# Reshaping a minibinder against a DUF4376 domain-containing protein

A surface built largely from loops poses an awkward chemical problem, because greasy side chains lie beside exposed backbone groups that need hydrogen-bond partners. The site on this DUF4376 domain-containing protein from Enterobacterales was such a surface, approached by a 67-residue helical minibinder. All structures and binding effects described here were computed, and none were measured.

Target sequence: MKYKNFTLYTPLENIGGVFYLKSDDNIDWYDAQKYFSAKTLKIAYDSDGIICIADTDASAIWPINLSVSEISPENVPENFTISEKWHWDGEHIISTVTLDIAKKNKVEAIKKQRNFITYDYIIIDSHHFHSDANSRIQQMSLTKLSYQNQIPIGMMWQTKNNGLIPMTNEIARKFESVTMDHDIRLFANAQRHIAAVEALDDIQSVLDYDYSTGWQP

Starting binder sequence: SDREELEAAFRRLIDVVMESDDPAEKLRALEEARRVLARYARRHPGDEELIRFNRQQVRGYANLLAR

In silico complex, binder last:
Amino acid sequence: MKYKNFTLYTPLENIGGVFYLKSDDNIDWYDAQKYFSAKTLKIAYDSDGIICIADTDASAIWPINLSVSEISPENVPENFTISEKWHWDGEHIISTVTLDIAKKNKVEAIKKQRNFITYDYIIIDSHHFHSDANSRIQQMSLTKLSYQNQIPIGMMWQTKNNGLIPMTNEIARKFESVTMDHDIRLFANAQRHIAAVEALDDIQSVLDYDYSTGWQP
Amino acid sequence: SDREELEAAFRRLIDVVMESDDPAEKLRALEEARRVLARYARRHPGDEELIRFNRQQVRGYANLLAR
Repeated sequence: MKYKNFTLYTPLENIGGVFYLKSDDNIDWYDAQKYFSAKTLKIAYDSDGIICIADTDASAIWPINLSVSEISPENVPENFTISEKWHWDGEHIISTVTLDIAKKNKVEAIKKQRNFITYDYIIIDSHHFHSDANSRIQQMSLTKLSYQNQIPIGMMWQTKNNGLIPMTNEIARKFESVTMDHDIRLFANAQRHIAAVEALDDIQSVLDYDYSTGWQP
Repeated sequence: SDREELEAAFRRLIDVVMESDDPAEKLRALEEARRVLARYARRHPGDEELIRFNRQQVRGYANLLAR
């Protein structure tokens, strides 16, 4: 059984204090419940086919501005959940996520992780120096001074892992090369993750791909 | 009347569920409708069909809002 687009109405004979829904085919929702099998899953979905409610008991569904269809339990996908990722095509419960869309989304997530790590910190002599855009600007100034040996003796600099440390001309000379190696390495690591994702041939493998590691040198 | 109070509570529930973006406001409207229905059922136990239909509606909104 399927019924399209239940909306509020007032039947000619009604109980005052009760609200009623009817389908586009003029079937009352309280009557429509009787025509479903007790064994089927009832799904309520919007005009885009997105499944909003699912229950084996039709009386647990109030399908205001929704369509309702029933499906045999053996035809329900094993990983089905109520989310915008599942929709009704008129015959089957199908995922709105294609292999290409899943890959695109995972690739964008990998690029975001690359950017996060890129602008988090770099390592010089076991010290973690901030690598955000403002910190990089300050480091360029220190590097310029270092070439003239102009870093003041006793100047202290905040690190992420070791608190304040002495900033030296020797450390300041390393920012440019260490930052370039950091950025190049993270680009290469991201490309490796992206290639691994593009090589996958099923949606679930793409969704399960773990890019939380593999960013180290 | 008691019936008008019940109808008003359920109309507010419909309006809030359909128009609000605030999940807490929706749940408050659902709880108010539950409370008004429980009071109606205590005062009017013979209105079995009215009570049954409104209980279905409450259950349907609870199911929708639980996701």

The binder's first and third helices faced the target. Each candidate was built on and compared with the reference, the best design up to that point. Substitutions always refer to the binder.

## I14V

Binder Ile14, in the first helix, packed against target Leu8 and Phe19. Given I14V, the model expected diminished binding. Valine kept Phe19 but lost Leu8, probably because it is one carbon short of spanning both.

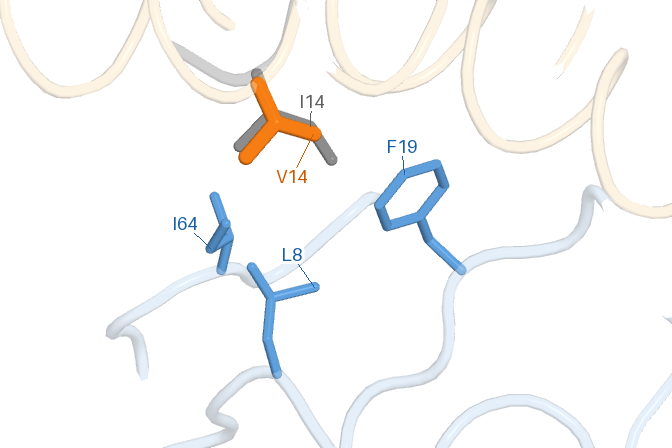
I14V near target Leu8, Phe19 and Ile64, with the old side chain gray, the new one orange and target residues blue. In every panel, a dashed line is a polar contact in that particular model; the discussion ignores those that don't recur across predictions.

## E7I

Binder Glu7, also in the first helix, lay against target Gly17 and Phe19. The call for E7I was essentially flat binding, and the reference stayed. Isoleucine touched only Gly17, suggesting that neither the charge nor this Phe19 contact was essential.

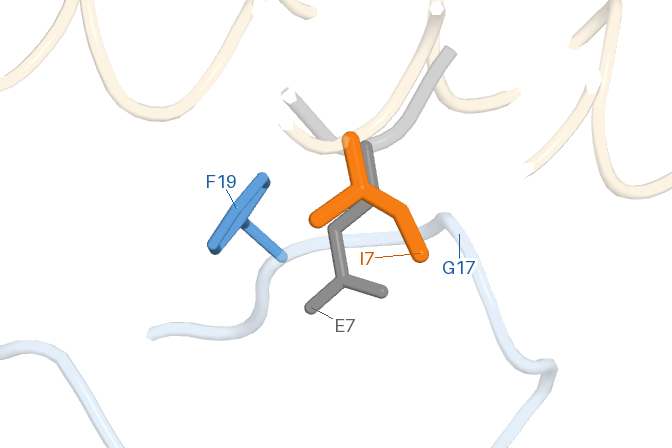
E7I beside target Gly17 and Phe19.

## L50Y/R59L/G60Y

In the binder's third helix, Leu50 touched target Ile15 and Val18, Arg59 formed a salt bridge with target Asp57 and packed on Ala60, and Gly60 grazed target Ala60, Ile61 and Trp62. By the model's reckoning, this candidate was a far weaker binder. No reliable complex emerged. Added bulk or the missing positive charge could have been responsible.

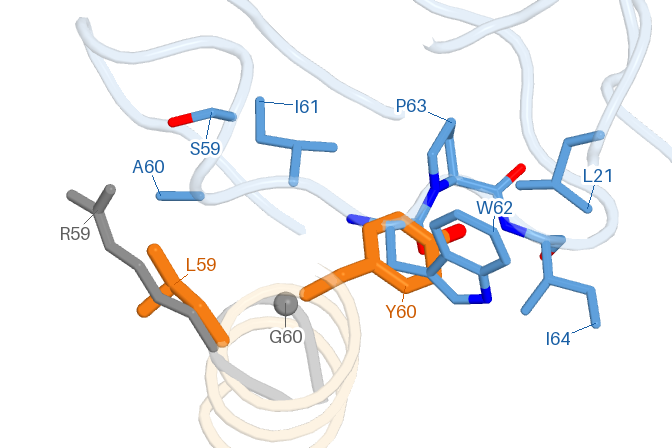
G60Y and R59L, laid onto the reference pose, near target Ser59, Ala60, Ile61 and Trp62.

## F53D/Q56R/R59K

Binder Phe53 rested on target Ile15, Val18 and Tyr30. Binder Gln56 hydrogen-bonded to target Gln33 and touched Ser59, while binder Arg59 paired with target Asp57. Together, the substitutions likely disfavored complex formation severely, and the pose became uncertain. A carboxylate against a nonpolar patch was a plausible cause, though it was not tested alone.

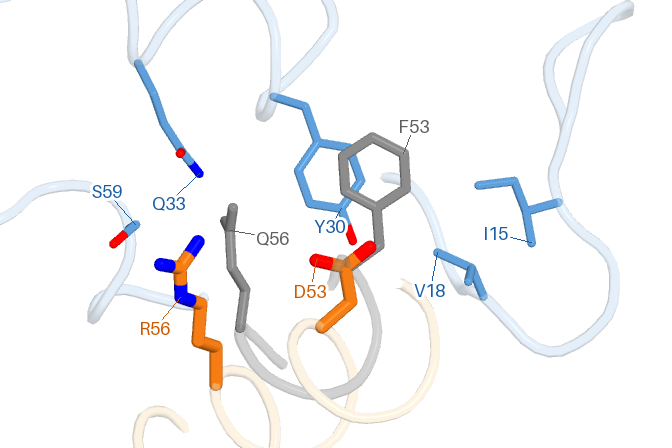
F53D and Q56R among target Ile15, Val18, Tyr30, Gln33 and Ser59.

## Q57N/R59K

Binder Gln57 packed against target Trp62, close to the salt bridge made by binder Arg59. The model suggested that Q57N/R59K left affinity about where it was, so the pair was not kept. Asparagine retained Trp62 and added a hydrogen bond to target Tyr30. Lysine preserved the bridge to target Asp57, so either positive side chain appeared workable.

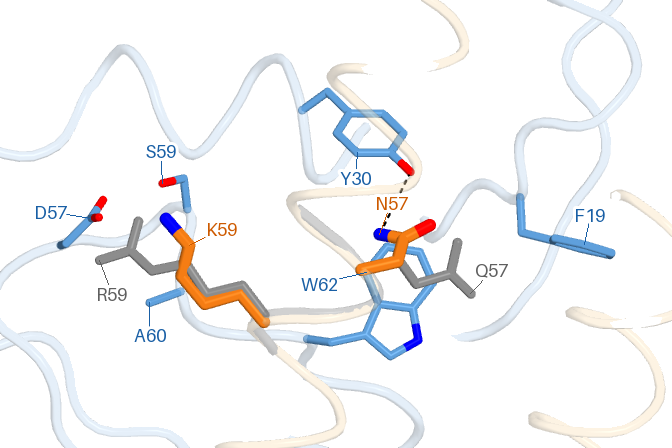
Q57N and R59K with target Tyr30, Asp57, Ala60 and Trp62.

## E7D/G60M

Binder Glu7 contacted target Gly17 and Phe19, while binder Gly60 skimmed the target loop around Ile61. Predicted binding after E7D/G60M deteriorated sharply. With no dependable pose, the effects of shortening the acid and replacing the glycine could not be separated here.

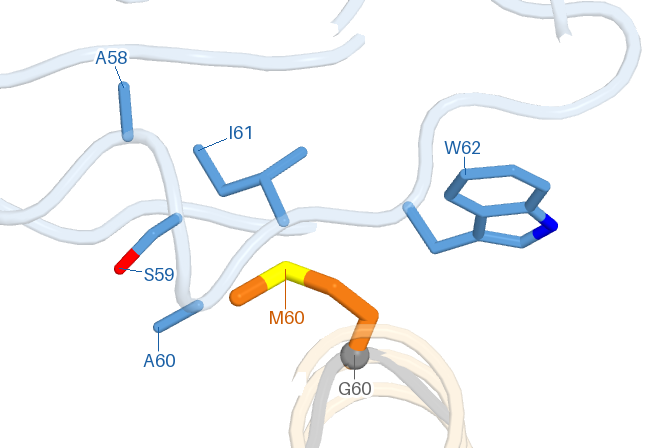
G60M, laid onto the reference pose, near target Ala60, Ile61 and Trp62.

## E7Y/L50Y

Binder Glu7 and Leu50 flanked the target loop running from Ile15 to Phe19. Given two tyrosines, the model expected greatly diminished binding. Tyr7 kept the old contacts, but Tyr50 traded target Ile15 for Gly17. Binder Asn54 lost its hydrogen bond to the target's Gly17 backbone, hinting that added bulk disturbed the fit against the loop.

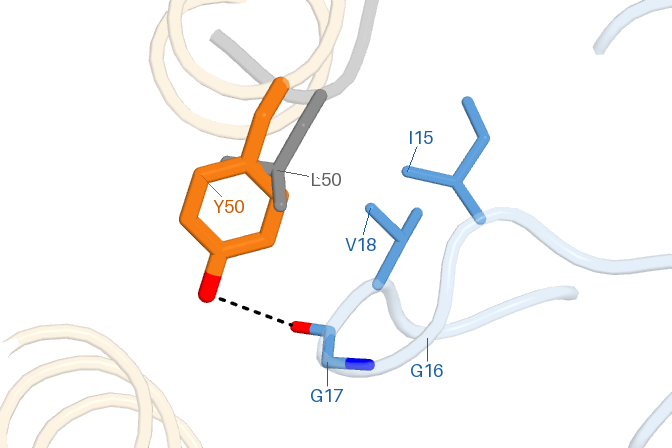
L50Y against target Ile15, Gly16, Gly17 and Val18.

## L6Y/F53M

Binder Leu6 scarcely reached target Gly17, whereas binder Phe53 covered target Ile15, Val18 and Tyr30. The call for L6Y/F53M was that binding went down. Tyr6 found no steady partner, and Met53 exchanged target Ile15 for Tyr20. Binder Arg3 also lost its hydrogen bond to the target's Gly16 backbone, a possible cost that either substitution might have caused.

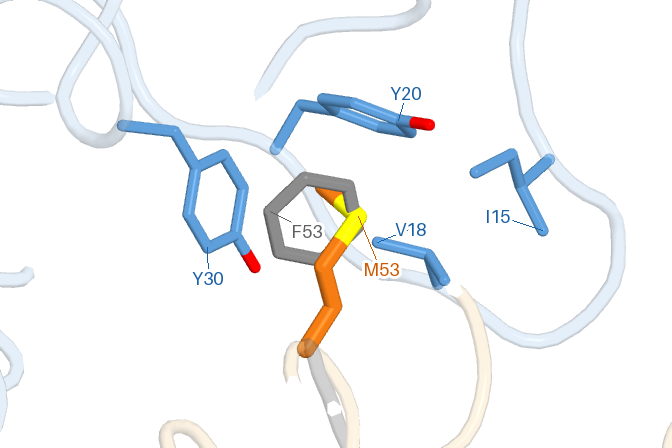
F53M among target Ile15, Val18, Tyr20 and Tyr30.

## F10S/L50E/N54D

Binder Phe10 packed on target Phe19, binder Leu50 on target Ile15 and Val18, and binder Asn54 bonded to the target's Gly17 backbone. By the model's reckoning, this candidate bound far more weakly, and it had no trustworthy pose. Removing two hydrophobic side chains and a hydrogen-bond donor probably left little to grip the loop.

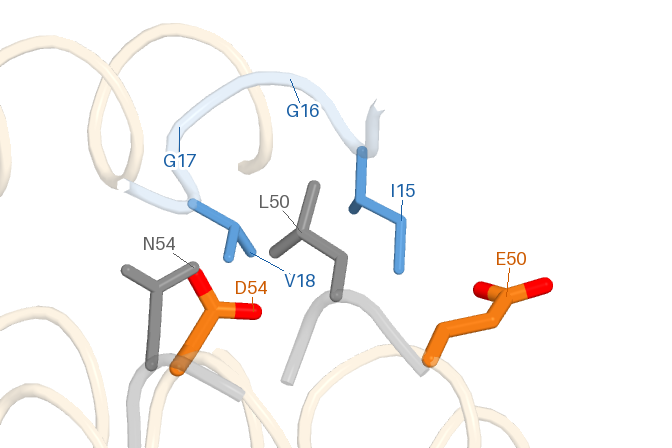
L50E and N54D beside target Ile15, Gly16, Gly17 and Val18.

## Q56M

Binder Gln56 hydrogen-bonded to target Gln33 and leaned on Ser59. Q56M likely disfavored complex formation. Methionine packed against target Tyr30 and Ser59, but the extra nonpolar contact apparently did not repay the lost hydrogen bond.

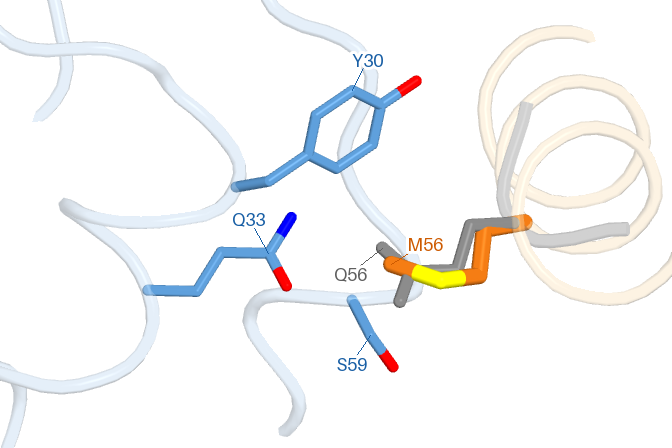
Q56M near target Tyr30, Gln33 and Ser59.

## F53P/R59N

Binder Phe53 sat on target Ile15, Val18 and Tyr30, and binder Arg59 paired with target Asp57. The model suggested that F53P/R59N left affinity much lower. Proline lost Ile15, and asparagine made no salt bridge. Proline also tends to distort helices, so either substitution could have mattered.

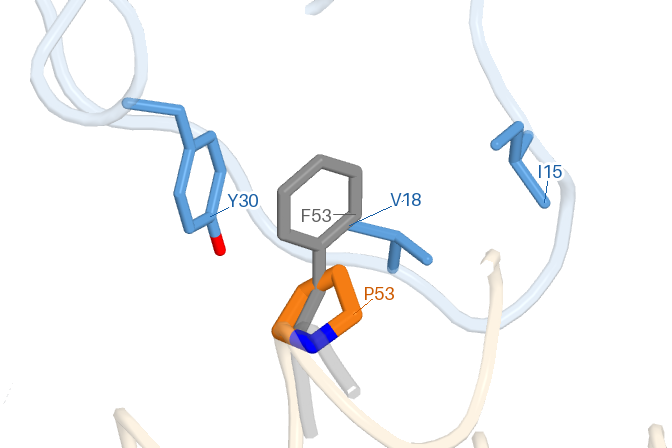
F53P facing target Ile15, Val18 and Tyr30.

## E7D

Binder Glu7, lying on target Gly17 and Phe19, was shortened by one methylene. Predicted binding deteriorated steeply, with no credible pose. Since isoleucine was tolerated, this position may need some nonpolar length, which aspartate lacks. E7D alone could also account for the E7D/G60M result.

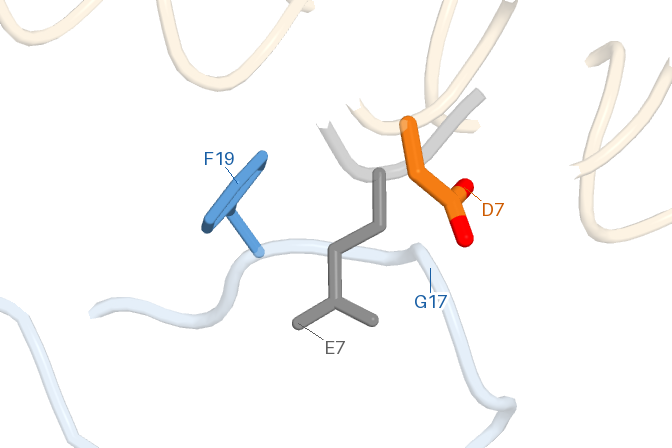
E7D beside target Gly17 and Phe19.

## E7I/F53L

Binder Glu7 touched target Gly17 and Phe19, and binder Phe53 touched target Ile15, Val18 and Tyr30. Given E7I/F53L, the model expected improved binding, and this candidate became the reference.

Ile7 kept Gly17, Leu53 kept Val18 and Tyr30, and binder Gln56 now reached target Tyr30 too. The smaller leucine may have let the helix settle more comfortably. E7I alone had been neutral, which pointed toward F53L, although the two might have cooperated.

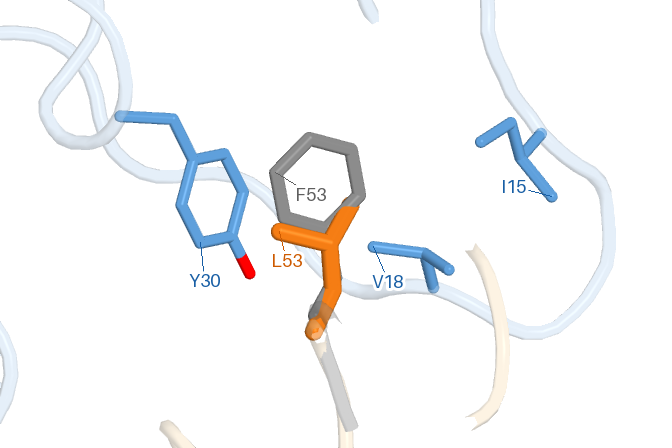
F53L with target Ile15, Val18 and Tyr30.

## I14L/G60V

Binder Ile14 spanned target Leu8 and Phe19, while binder Gly60 lightly brushed target Ile53, Ala60, Ile61 and Trp62. The call for I14L/G60V was that binding fell drastically, without a reliable pose. Valine may have crowded the target loop, but the reshaped side chain at position 14 could not be excluded.

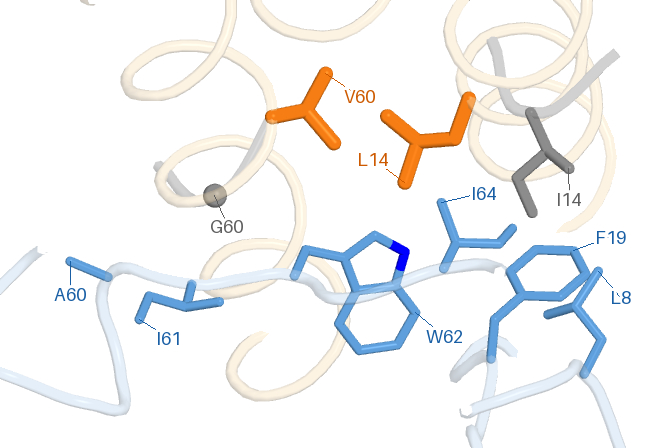
I14L and G60V, laid onto the reference pose, near target Leu8, Phe19, Ala60, Ile61 and Trp62.

## L50F/R67Q

Binder Leu50 packed on target Ile15 and Val18, and the binder's terminal Arg67 on target Cys52 and Ile82. By the model's reckoning, L50F/R67Q made a much weaker binder. Phe50 added contact with target Gly17, while Gln67 only grazed Cys52. As with E7Y/L50Y, binder Asn54 lost its hydrogen bond, casting suspicion on a ring at position 50.

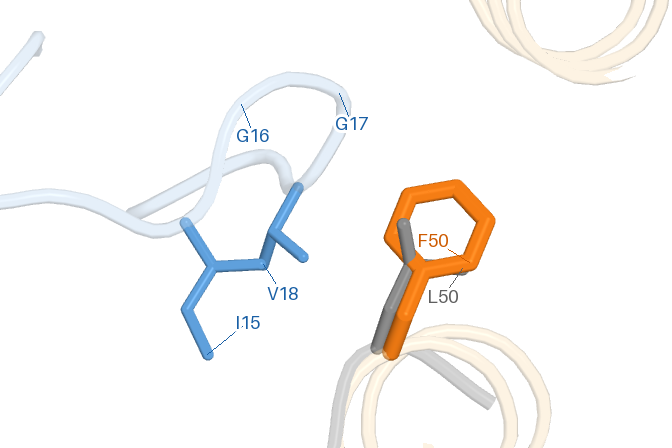
L50F against target Ile15, Gly16, Gly17 and Val18.

## Y61F

Binder Tyr61, in the third helix, both hydrogen-bonded to and packed against target Trp62. Y61F likely favored complex formation, and it joined the reference. Phenylalanine gave up the bond but kept Trp62 and gained target Ile64, while binder Ile14 also reached Trp62. Removing the hydroxyl seemingly allowed a tighter hydrophobic cluster.

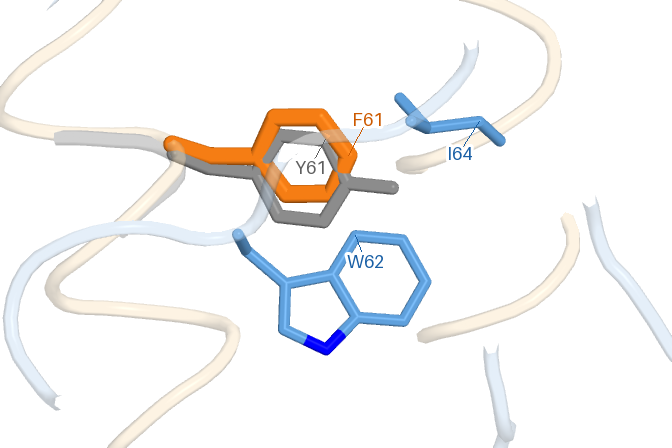
Y61F with target Trp62 and Ile64.

## L53I

Binder Leu53 rested on target Val18 and Tyr30. The model suggested that L53I left affinity far lower. Isoleucine kept both partners, while binder Leu50 shifted from target Val18 to Gly17. Branching nearer the backbone may have nudged the helix, but these contacts hardly explain so large an effect.

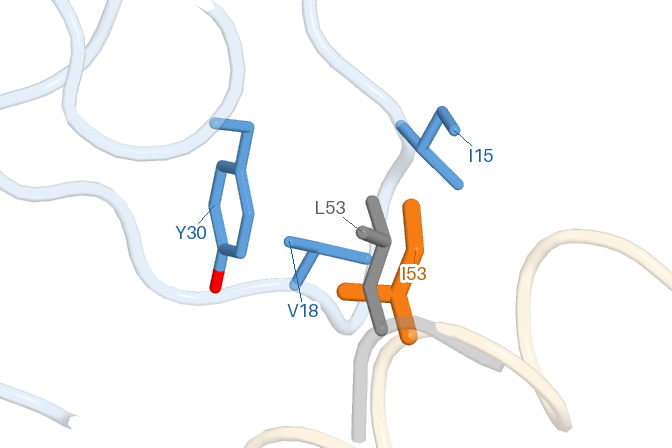
L53I near target Ile15, Val18 and Tyr30.

## P23R/L27R/Q57I

Binder Pro23 and Leu27, in the second helix, had no steady target contact, and binder Gln57 packed on target Trp62. Predicted binding after P23R/L27R/Q57I improved, and all three were kept. Ile57 still touched Trp62, and neither arginine engaged the target. A nonpolar neighbor may suit the indole better, but the contacts did not show which substitution helped.

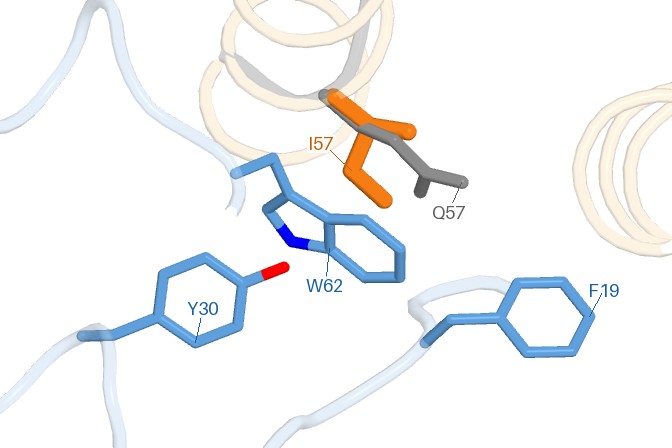
Q57I among target Phe19, Tyr30 and Trp62.

## What the target wants from a binder

The best design carried E7I/P23R/L27R/F53L/Q57I/Y61F. It had a confidently modelled interface and was predicted to bind far better than the starting design.

Final binder sequence: SDREELIAAFRRLIDVVMESDDRAEKRRALEEARRVLARYARRHPGDEELIRLNRQIVRGFANLLAR

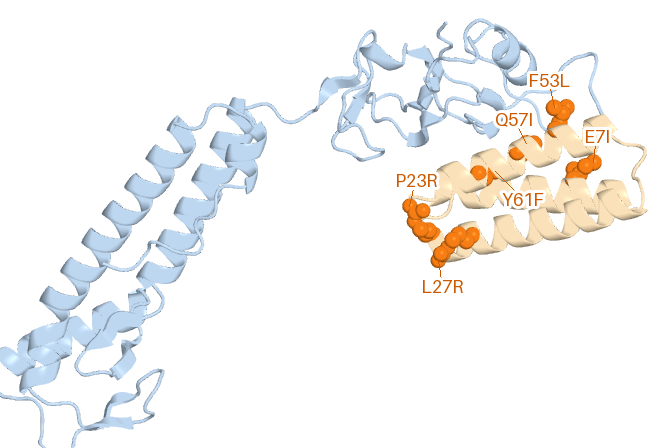
The final complex, with the target pale blue, the binder pale orange and side chains that differ from the start as orange spheres.

The predictions favored closely fitted nonpolar side chains. Binder Phe10 and Ile14 covered target Phe19, binder Leu50 and Leu53 met target Val18, and binder Ile14, Ile57 and Phe61 gathered around target Trp62. Shape mattered, with isoleucine preferred to valine at binder position 14 and leucine to isoleucine at 53.

The favored designs also kept their polar anchors: binder Arg3, Asn54 and Asn63 bonded to the target backbone, Gln56 to target Gln33, and a positive residue at 59 paired with target Asp57.

The predictions argued against aspartate at binder position 7 and methionine at 56. More tentatively, since these came only in combinations, they discouraged rings at 50, charge or proline at 53, and anything larger than glycine at 60.